# Antibody substitutions against a Bacillota sigma-70 family RNA polymerase sigma factor

Target sequence: MIYSNEEIELTLNLYSIAKSHIDKLNQKKQIERLEDFNKYEKNDYLYYLHIISIVNNWVKELLPDELEIITLRNFEKMSFDLISIHVGYANHSSIIRKYRKIIDKVRKMNDE

Starting antibody Fv: VH: EVQLVESGGGLVQPGGSLRLSCAASGFTINYETMNWVRQAPGKGLEWVGEIRYKPDTDTTHYAESVKGRFTISRDDSKNSLYLQMNSLKTEDTAVYYCAREIFEKLAKNSILLDFDPWGQGTTVTVSS VL: DIVMTQTPLSLSVTPGQPASISCKSSQSLLYSNGNTYLNWVLQKPGQSPQRLIYEVSNRASGVPDRFSGSGSGTDFTLKISRVEAEDVGVYYCMQTDTYLTFGQGTKLEIK

Predicted complex (target, then binder):
């Protein structure tokens, strides 16, 4: 399967959202059985598990500094200016170049 | 409660086939990385294989000792993992366990990678 | 394939005394993300394996603090500061970096 850099970024951006929705649905599941979910809730549950599983497989292959940038940018939605301060880069242009290399690395994980 | 229960073990002759099941409760098995591990009588633990989630089709990997003879699959509708064992040999005699990989992002640059739960095992005996 | 080698394969310990188990991997277990995926599991008699230590030195939930793990690269150690009767069983190191590989196991017995 071939993914674009935009598809990789979209999927990464959904990770924290997916985890939040799974947490809410798991709380409901403790009270109610999964079979009691309506069709849309069940589809959402499976979709969010799909997103979480894919991203988990990707982040296993990232170096610690790469995982930090992805966490700050895609999971916590931090601006590149703030990320450069957090990780000690001279300016956000340096962070953007590093980030683009990370996205390309993740995309290549999916190349056949 | 998160639980795995293996079943389907039994006595089979060399060259025979057997299908093991691993029923999951408390989580959705299809999106997890799952493993089969076996233990021959009086011996240590030996990895058999894994199944890893991929959007189009799952990816499987096997120990060399079972490659080409064993197949791991899973069934969404039954929330179950399977091990199809063909061309069985006496050295395949073992207790077979399934185990779930646990993965969690712990911090900005740290992750958890371990296995929990383990099932209680099902016994396969390959004997003339 | 990564080979995990444990020593000793059998250990007989007087209650209250320390125990130490060595695990050596055929190649570095330092993963590309900077983590070392070397875990320890305990299999008590008649039971399935259970988590003990993950990522070299972190105790799993419910594991007593008399258990500790250490090491880096290819050399790892599990220590029990004071062995108790409930600690009997077979201890395995395992690597989770490239699939799953176990050491041969170390049987701990009480003298």
């Amino acid at each position: 399967m071939i993914y674009s850099n935009e598809e990789i970024e979209l999927t990464l951006n959904l990770y924290s959202i997916a985890k939040s929705h799974i947490d809410k649905l798991n709380q409901k599941k403790q009270i109610e059985r999964l079979e009691d979910f309506n069709k849309y809730e069940k589809n959402d549950y499976l979709y969010y598990l799909h997103i979480i599983s894919i991203v988990n497989n990707w982040v296993k292959e990232l170096l610690p500094d790469e995982l930090e940038i992805i966490t700050l940018r895609n999971f916590e939605k931090m601006s590149f200016d703030l990320i450069s301060i957090h990780v000690g880069y001279a300016n956000h242009s340096s962070i953007i170049r590093k980030y683009r290399k990370i996205i390309d690395k993740v995309r290549k994980m999916n190349d056949e | 409660e998160v639980q795995l229960v293996e079943s389907g073990g039994g006595l089979v002759q060399p060259g025979g086939s057997l299908r093991l099941s691993c029923a999951a409760s408390g989580f959705t098995i299809n999106y997890e990385t799952m493993n089969w591990v076996r233990q021959a009588p009086g011996k240590g633990l030996e990895w058999v294989g894994e199944i890893r989630y991929k959007p189009d089709t799952d990816t499987t990997h096997y120990a060399e000792s079972v490659k080409g003879r064993f197949t791991i699959s899973r069934d969404d509708s039954k929330n179950s993992l399977y091990l199809q064992m063909n061309s069985l040999k006496t050295e395949d005699t073992a207790v077979y366990y399934c185990a779930r990989e646990i993965f969690e992002k712990l911090a900005k640059n740290s992750i958890l990678l371990d296995f929990d739960p383990w099932g209680q095992g099902t016994t396969v005996t390959v004997s003339s | 394939d990564i080979v995990m080698t444990q020593t000793p394969l059998s250990l007989s310990v007087t209650p209250g005394q320390p125990a130490s188990i060595s695990c050596k991997s055929s190649q570095s277990l330092l993963y590309s993300n900077g983590n070392t995926y070397l875990n320890w599991v305990l299999q008590k008699p008649g039971q399935s394996p259970q988590r003990l230590i993950y990522e070299v030195s972190n105790r799993a939930s419910g594991v007593p603090d008399r258990f500790s793990g250490s090491g880096s690269g290819t050399d790892f150690t599990l220590k029990i500061s004071r062995v108790e009767a409930e600690d009997v069983g077979v201890y395995y190191c395992m690597q989770t970096d490239t699939y799953l590989t176990f050491g041969q196991g170390t049987k701990l017995e009480i003298k």

HC and LC mark the binder's heavy and light chains, and residues without either label belong to the target. Numbering is sequential along each chain. Every structure and outcome here is computed, and nothing has been measured.

The site is largely helical. HC CDR1 and CDR2 cover the target from L46 to N57, and HC CDR3 reaches from N56 to F75, with a salt bridge between HC E101 and K60. LC CDR1 sits by K60 and E61. The starting design is the first running best.

## Round 1: HC K108W

HC K108, in CDR3, rests against E68 and L72 and shares a backbone hydrogen bond with E68. Would the tryptophan variant bind less well than the running best?

Result: No, it is predicted to bind about as well. Tryptophan holds no steady contact, suggesting that the lysine's contacts are dispensable. Lysine stays.

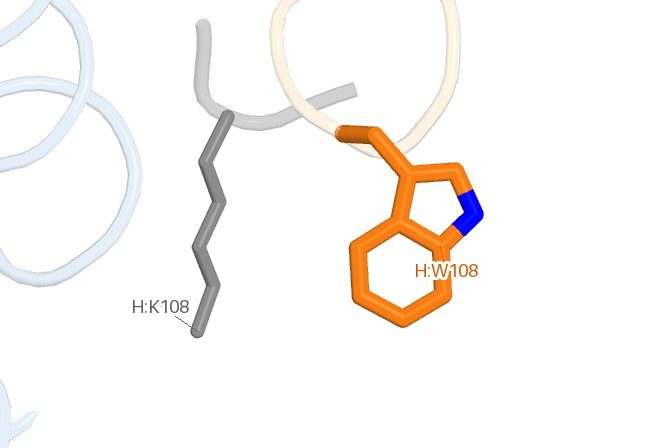
HC K108W, with the old binder overlaid on the new pose, the old side chain gray and the new orange; target residues, blue in close-ups, are too distant to appear here. Only one of the repeated predictions is pictured each time, with dashes for its possible hydrogen bonds; a bond that most other predictions lack is treated as absent in the text.

## Round 2: HC K105L/I111G

In CDR3, HC K105 lies against L67, T71 and F75 and hydrogen-bonds to T71, while HC I111 grazes K60 and L67. What is the predicted effect of this pair on binding?

Result: None. Leucine meets V59 and L67, and glycine has no lasting contact. The substitutions could each be neutral or could cancel out. Neither is kept.

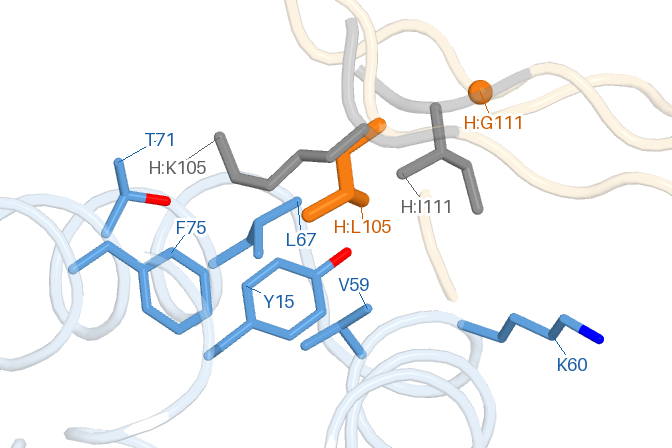
HC K105L/I111G with Y15, V59, K60, L67, T71 and F75.

## Round 3: LC Y31G

LC Y31, in CDR1, hydrogen-bonds to E61. Is glycine here harmful or helpful to the complex?

Result: Neither; the prediction is roughly neutral. Contact disappears with the side chain, so that hydrogen bond probably adds little. Tyrosine stays.

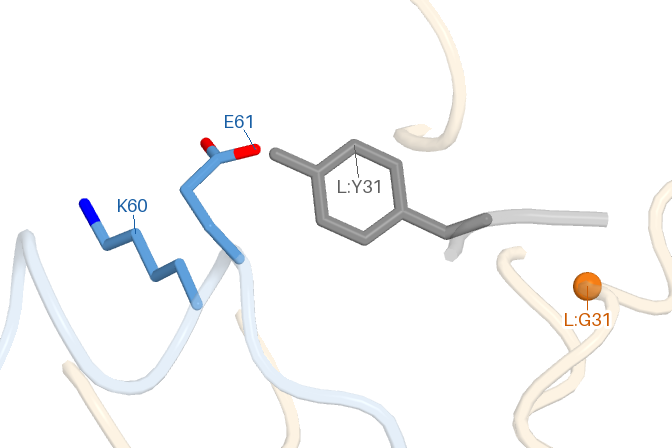
LC Y31G with K60 and E61.

## Round 4: HC K108T

Threonine, short and branched, replaces the lysine beside E68 and L72. Would this be expected to raise or lower binding?

Result: Neither; binding would likely be unchanged. Threonine has no stable contact, while HC L113 now meets K60. The long, charged side chain again seems unnecessary, and the running best stands.

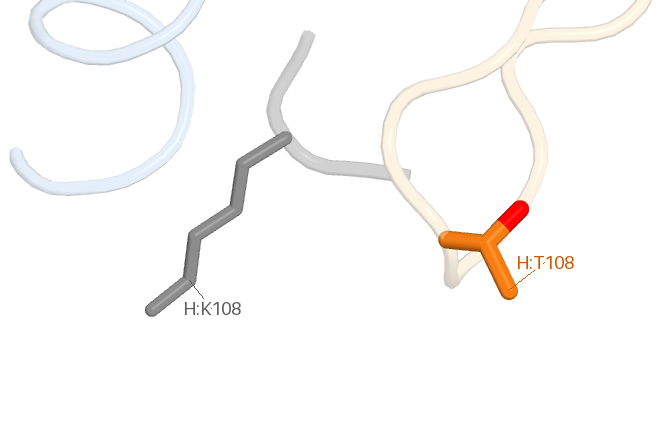
HC K108T, with the old binder overlaid on the new pose and no target residue near enough to draw.

## Round 5: LC Y31H

Histidine puts a smaller polar ring in place of the tyrosine bonded to E61. Does it enhance binding?

Result: No, predicted binding is essentially unaltered. Histidine touches E61 without the hydrogen bond. Taken with glycine, this suggests a tolerant position. The substitution is not kept.

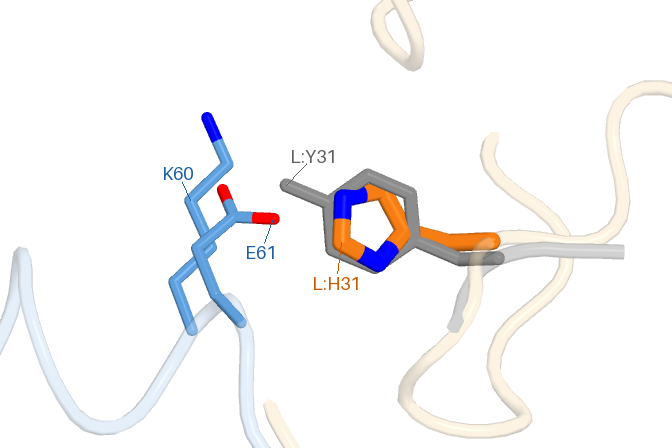
LC Y31H with K60 and E61.

## Round 6: HC K108R

Arginine preserves the positive charge of the lysine that touches E68 and L72. Would this variant bind less well than the running best?

Result: No, about as well, by prediction. Like tryptophan and threonine, arginine finds no steady partner, so this position appears to contribute little. The starting design remains the running best.

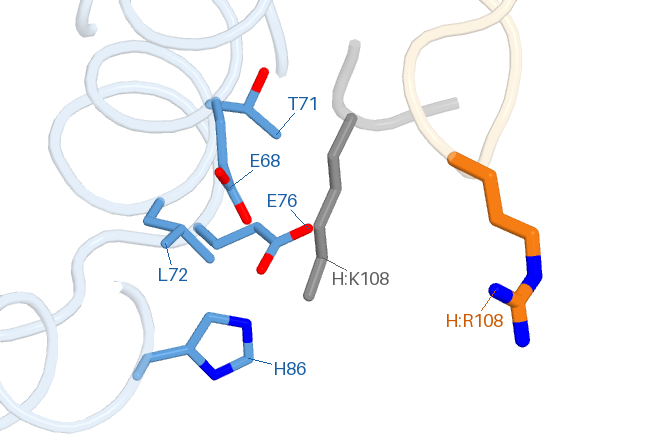
HC K108R with E68, T71, L72, E76 and H86.

## Round 7: LC N33W

LC N33, in CDR1, hydrogen-bonds to the backbone of K60. What verdict describes the predicted binding consequence of tryptophan here?

Result: Improvement. Tryptophan gives up the hydrogen bond and only brushes L63 and P64, while HC K105 loses F75. A nonpolar side chain may suit the leucine and proline, though such light contacts hardly explain the gain. LC N33W joins the running best.

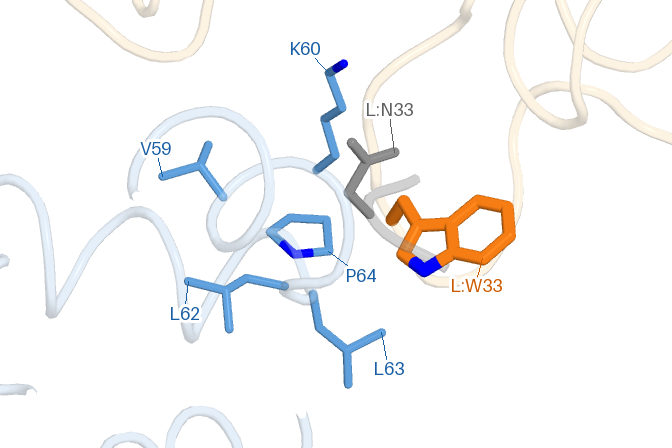
LC N33W with V59, K60, L62, L63 and P64.

## Round 8: HC R52G/Y53F

In CDR2, HC R52 leans on N57, close to the like charge of K60. HC Y53 touches S53 and I54, and hydrogen-bonds to H50 and, through its backbone, to N57. Is the pair of substitutions harmful or helpful?

Result: Very harmful, by prediction, and it is discarded. The variant cannot be placed reliably on the target, so its contacts are unknown. Losing the arginine side chain, losing the tyrosine hydroxyl or loosening the loop with glycine could each contribute.

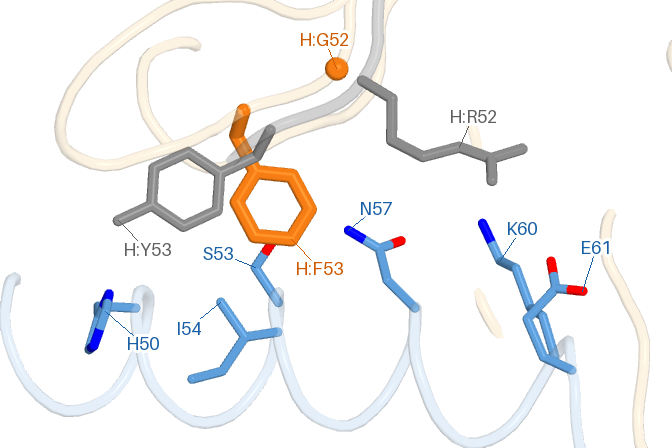
HC R52G/Y53F overlaid on the earlier design's pose, with H50, S53, I54, N57, K60 and E61.

## Round 9: LC W33M

LC W33 lightly touches L63 and P64. Would a flexible methionine be expected to raise or lower binding?

Result: Neither, most likely. Methionine settles against P64, and HC D56 comes to rest on M1. Nonpolar character may matter more here than an aromatic ring. Tryptophan stays.

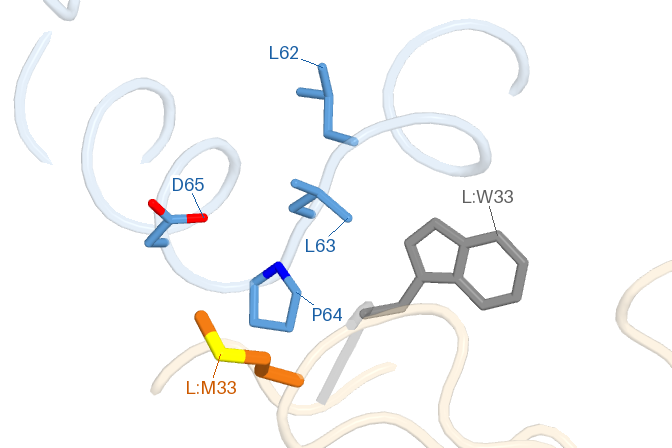
LC W33M with L62, L63, P64 and D65.

## Round 10: HC R52S

Serine shortens the side chain that rests on N57 and removes a positive charge near K60. Does it enhance binding?

Result: No, it reduces predicted binding. Serine makes no steady contact, and HC Y31 loses L46. Arginine's reach apparently outweighs any repulsion from K60, and it stays.

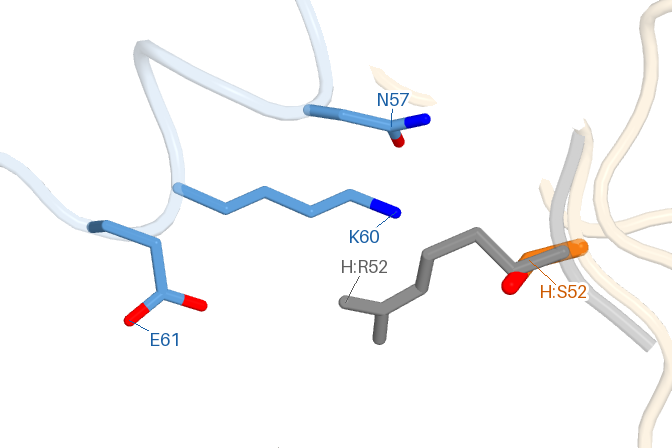
HC R52S with N57, K60 and E61.

## Round 11: HC F103T

The ring of HC F103, in CDR3, sits against N56, V59 and K60. Would the threonine variant bind less well than the running best?

Result: Yes, it is predicted to bind less well. Threonine only skims N56 and K60, and HC K105 loses L67. New contacts from HC K108 to T71 and HC N109 to P64 seem unable to replace the ring's broad nonpolar surface. Phenylalanine stays.

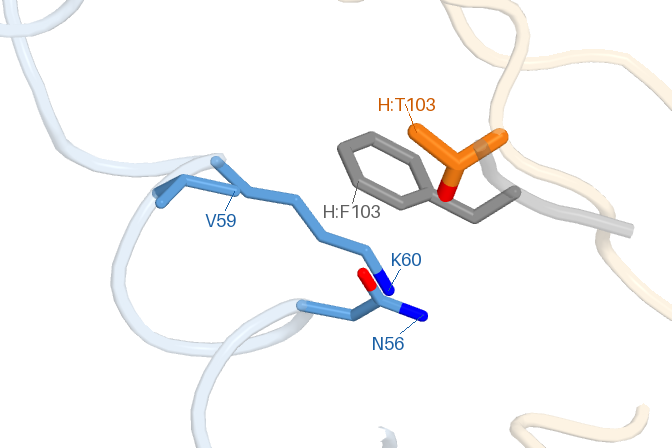
HC F103T with N56, V59 and K60.

## Round 12: HC E101D/F103A

Both CDR3 side chains are shortened: HC E101, which forms the salt bridge with K60, and HC F103, which covers N56, V59 and K60. In brief, what is the predicted consequence?

Result: A steep decline, with no dependable pose. Alanine lacks the ring and aspartate may reach K60 less easily, but their shares of the loss cannot be separated. Both are dropped.

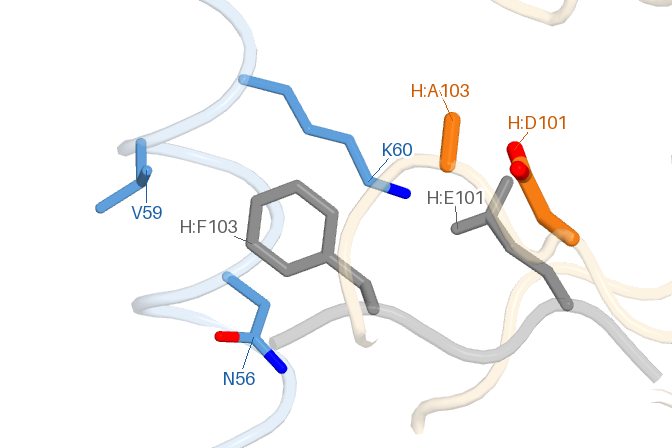
HC E101D/F103A overlaid on the earlier design's pose, with N56, V59 and K60.

## Round 13: HC E104F

HC E104, in CDR3, makes only glancing contact with K19. Is phenylalanine here harmful or helpful?

Result: Harmful, according to the prediction. The ring finds no stable partner, although HC R52 gains a hydrogen bond to N57 and HC D56 settles on M1. Glutamate may supply an attraction to K19 that needs no close packing. It stays.

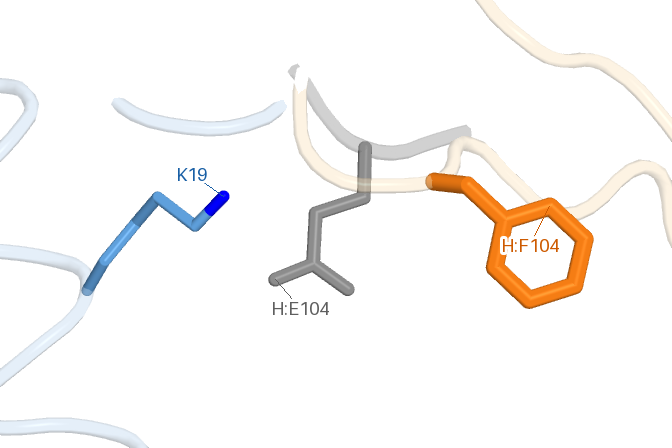
HC E104F with K19.

## Round 14: HC D56M

HC D56, in CDR2, just reaches M1. Would methionine in its place be expected to raise or lower binding?

Result: Lower it sharply, most likely. No reliable pose emerges, and the faint original contact does not explain so large a loss. Aspartate often stabilizes turns, so it may support this loop's shape. It is retained.

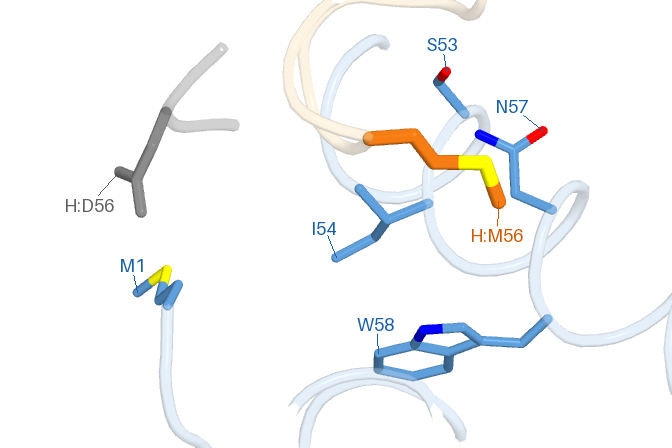
HC D56M overlaid on the earlier design's pose, with M1, S53, I54, N57 and W58.

## Round 15: HC T28I

In the running best, HC T28 in CDR1 grazes Y45 and L49. Does isoleucine enhance binding?

Result: Yes, it enhances predicted binding. Isoleucine fits more closely against both residues. It keeps threonine's branching but is larger and wholly nonpolar, which probably suits this hydrophobic stretch of helix. HC T28I joins LC N33W in the running best.

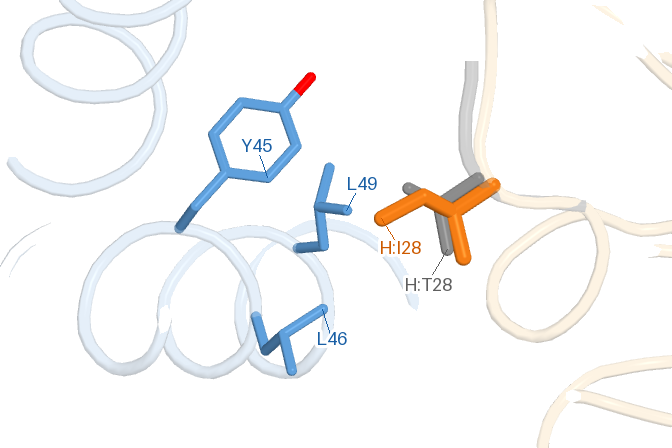
HC T28I with Y45, L46 and L49.

## Round 16: HC F103Y

Tyrosine adds a hydroxyl to the ring that contacts N56, V59 and K60. Would this variant bind less well than the running best?

Result: Yes, weaker binding is predicted. Tyrosine keeps N56 and K60 but loses V59. HC K105 also loses L67, while LC W33 gains E68. Threonine loses V59 too, suggesting that this spot needs a side chain both large and nonpolar. Phenylalanine stays.

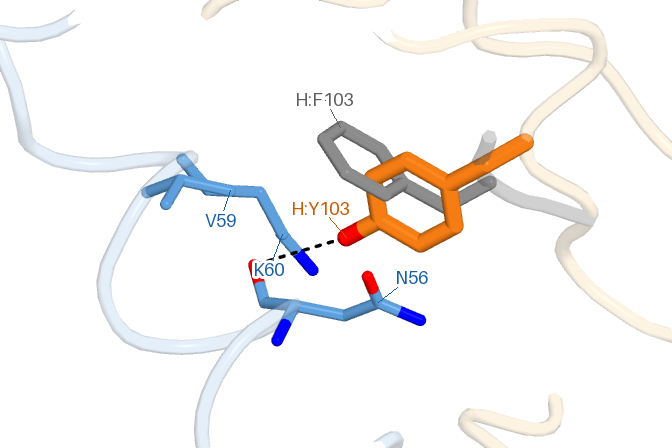
HC F103Y with N56, V59 and K60.

## Round 17: HC K105L/LC W33V

HC K105 now lies against L67 and T71, and LC W33 brushes P64. What is the predicted consequence of leucine and valine in their places?

Result: Improvement. Leucine nestles among Y15, V59, L67 and F75, and valine sits against P64. HC K54 gains a hydrogen bond to the backbone of E112, while HC Y53 loses I54. The hydrophobic cluster plausibly suits leucine better than a charged lysine. However, neither substitution is tested alone, and HC K105L/I111G is neutral, so the credit belongs to the pair. Both are kept.

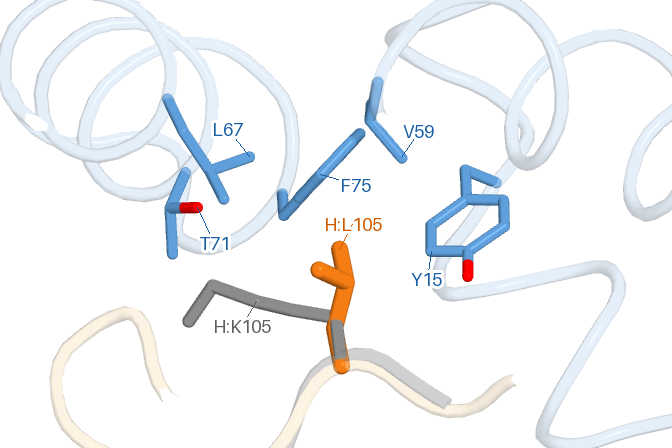
HC K105L with Y15, V59, L67, T71 and F75.

## The overall best: HC T28I/HC K105L/LC N33V

This variant is predicted to bind far better than the starting design, and its interface is modelled with moderate confidence.

Final sequence: VH: EVQLVESGGGLVQPGGSLRLSCAASGFIINYETMNWVRQAPGKGLEWVGEIRYKPDTDTTHYAESVKGRFTISRDDSKNSLYLQMNSLKTEDTAVYYCAREIFELLAKNSILLDFDPWGQGTTVTVSS VL: DIVMTQTPLSLSVTPGQPASISCKSSQSLLYSVGNTYLNWVLQKPGQSPQRLIYEVSNRASGVPDRFSGSGSGTDFTLKISRVEAEDVGVYYCMQTDTYLTFGQGTKLEIK

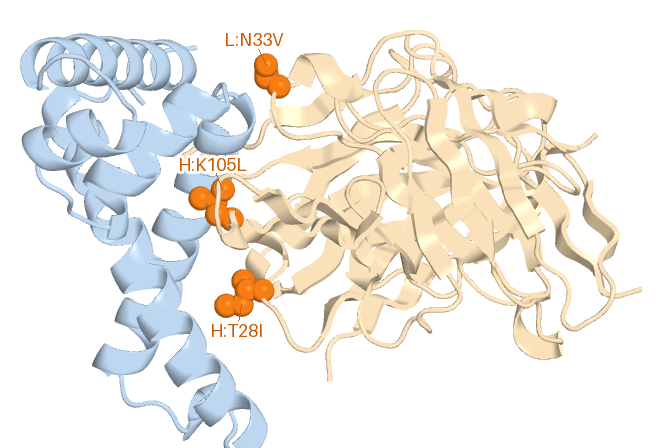
The whole final complex, with the target pale blue, the binder pale orange and the side chains that differ from the start as orange spheres.

## What this target wants from a binder

The predictions favor nonpolar side chains against the target's helices: phenylalanine at HC 103 over V59 and K60, isoleucine at HC 28 on Y45 and L49, and a hydrophobic residue at LC 33 beside P64. Tryptophan and methionine serve similarly at LC 33, and the best combination pairs valine there with leucine at HC 105, facing Y15, V59, L67 and F75.

They also favor keeping the charged residues HC R52, HC D56 and HC E104. In the final model, HC R52 touches N57 and forms a salt bridge with E61. The bonds from HC Y53 to H50 and from HC E101 to K60 persist as well, though neither position is tested alone. HC 108 and LC 31 appear indifferent to the substitutions tried.

The predictions argue against shrinking HC F103 or adding a hydroxyl to it, shortening HC R52, and making HC D56 or HC E104 hydrophobic merely because their contacts look faint.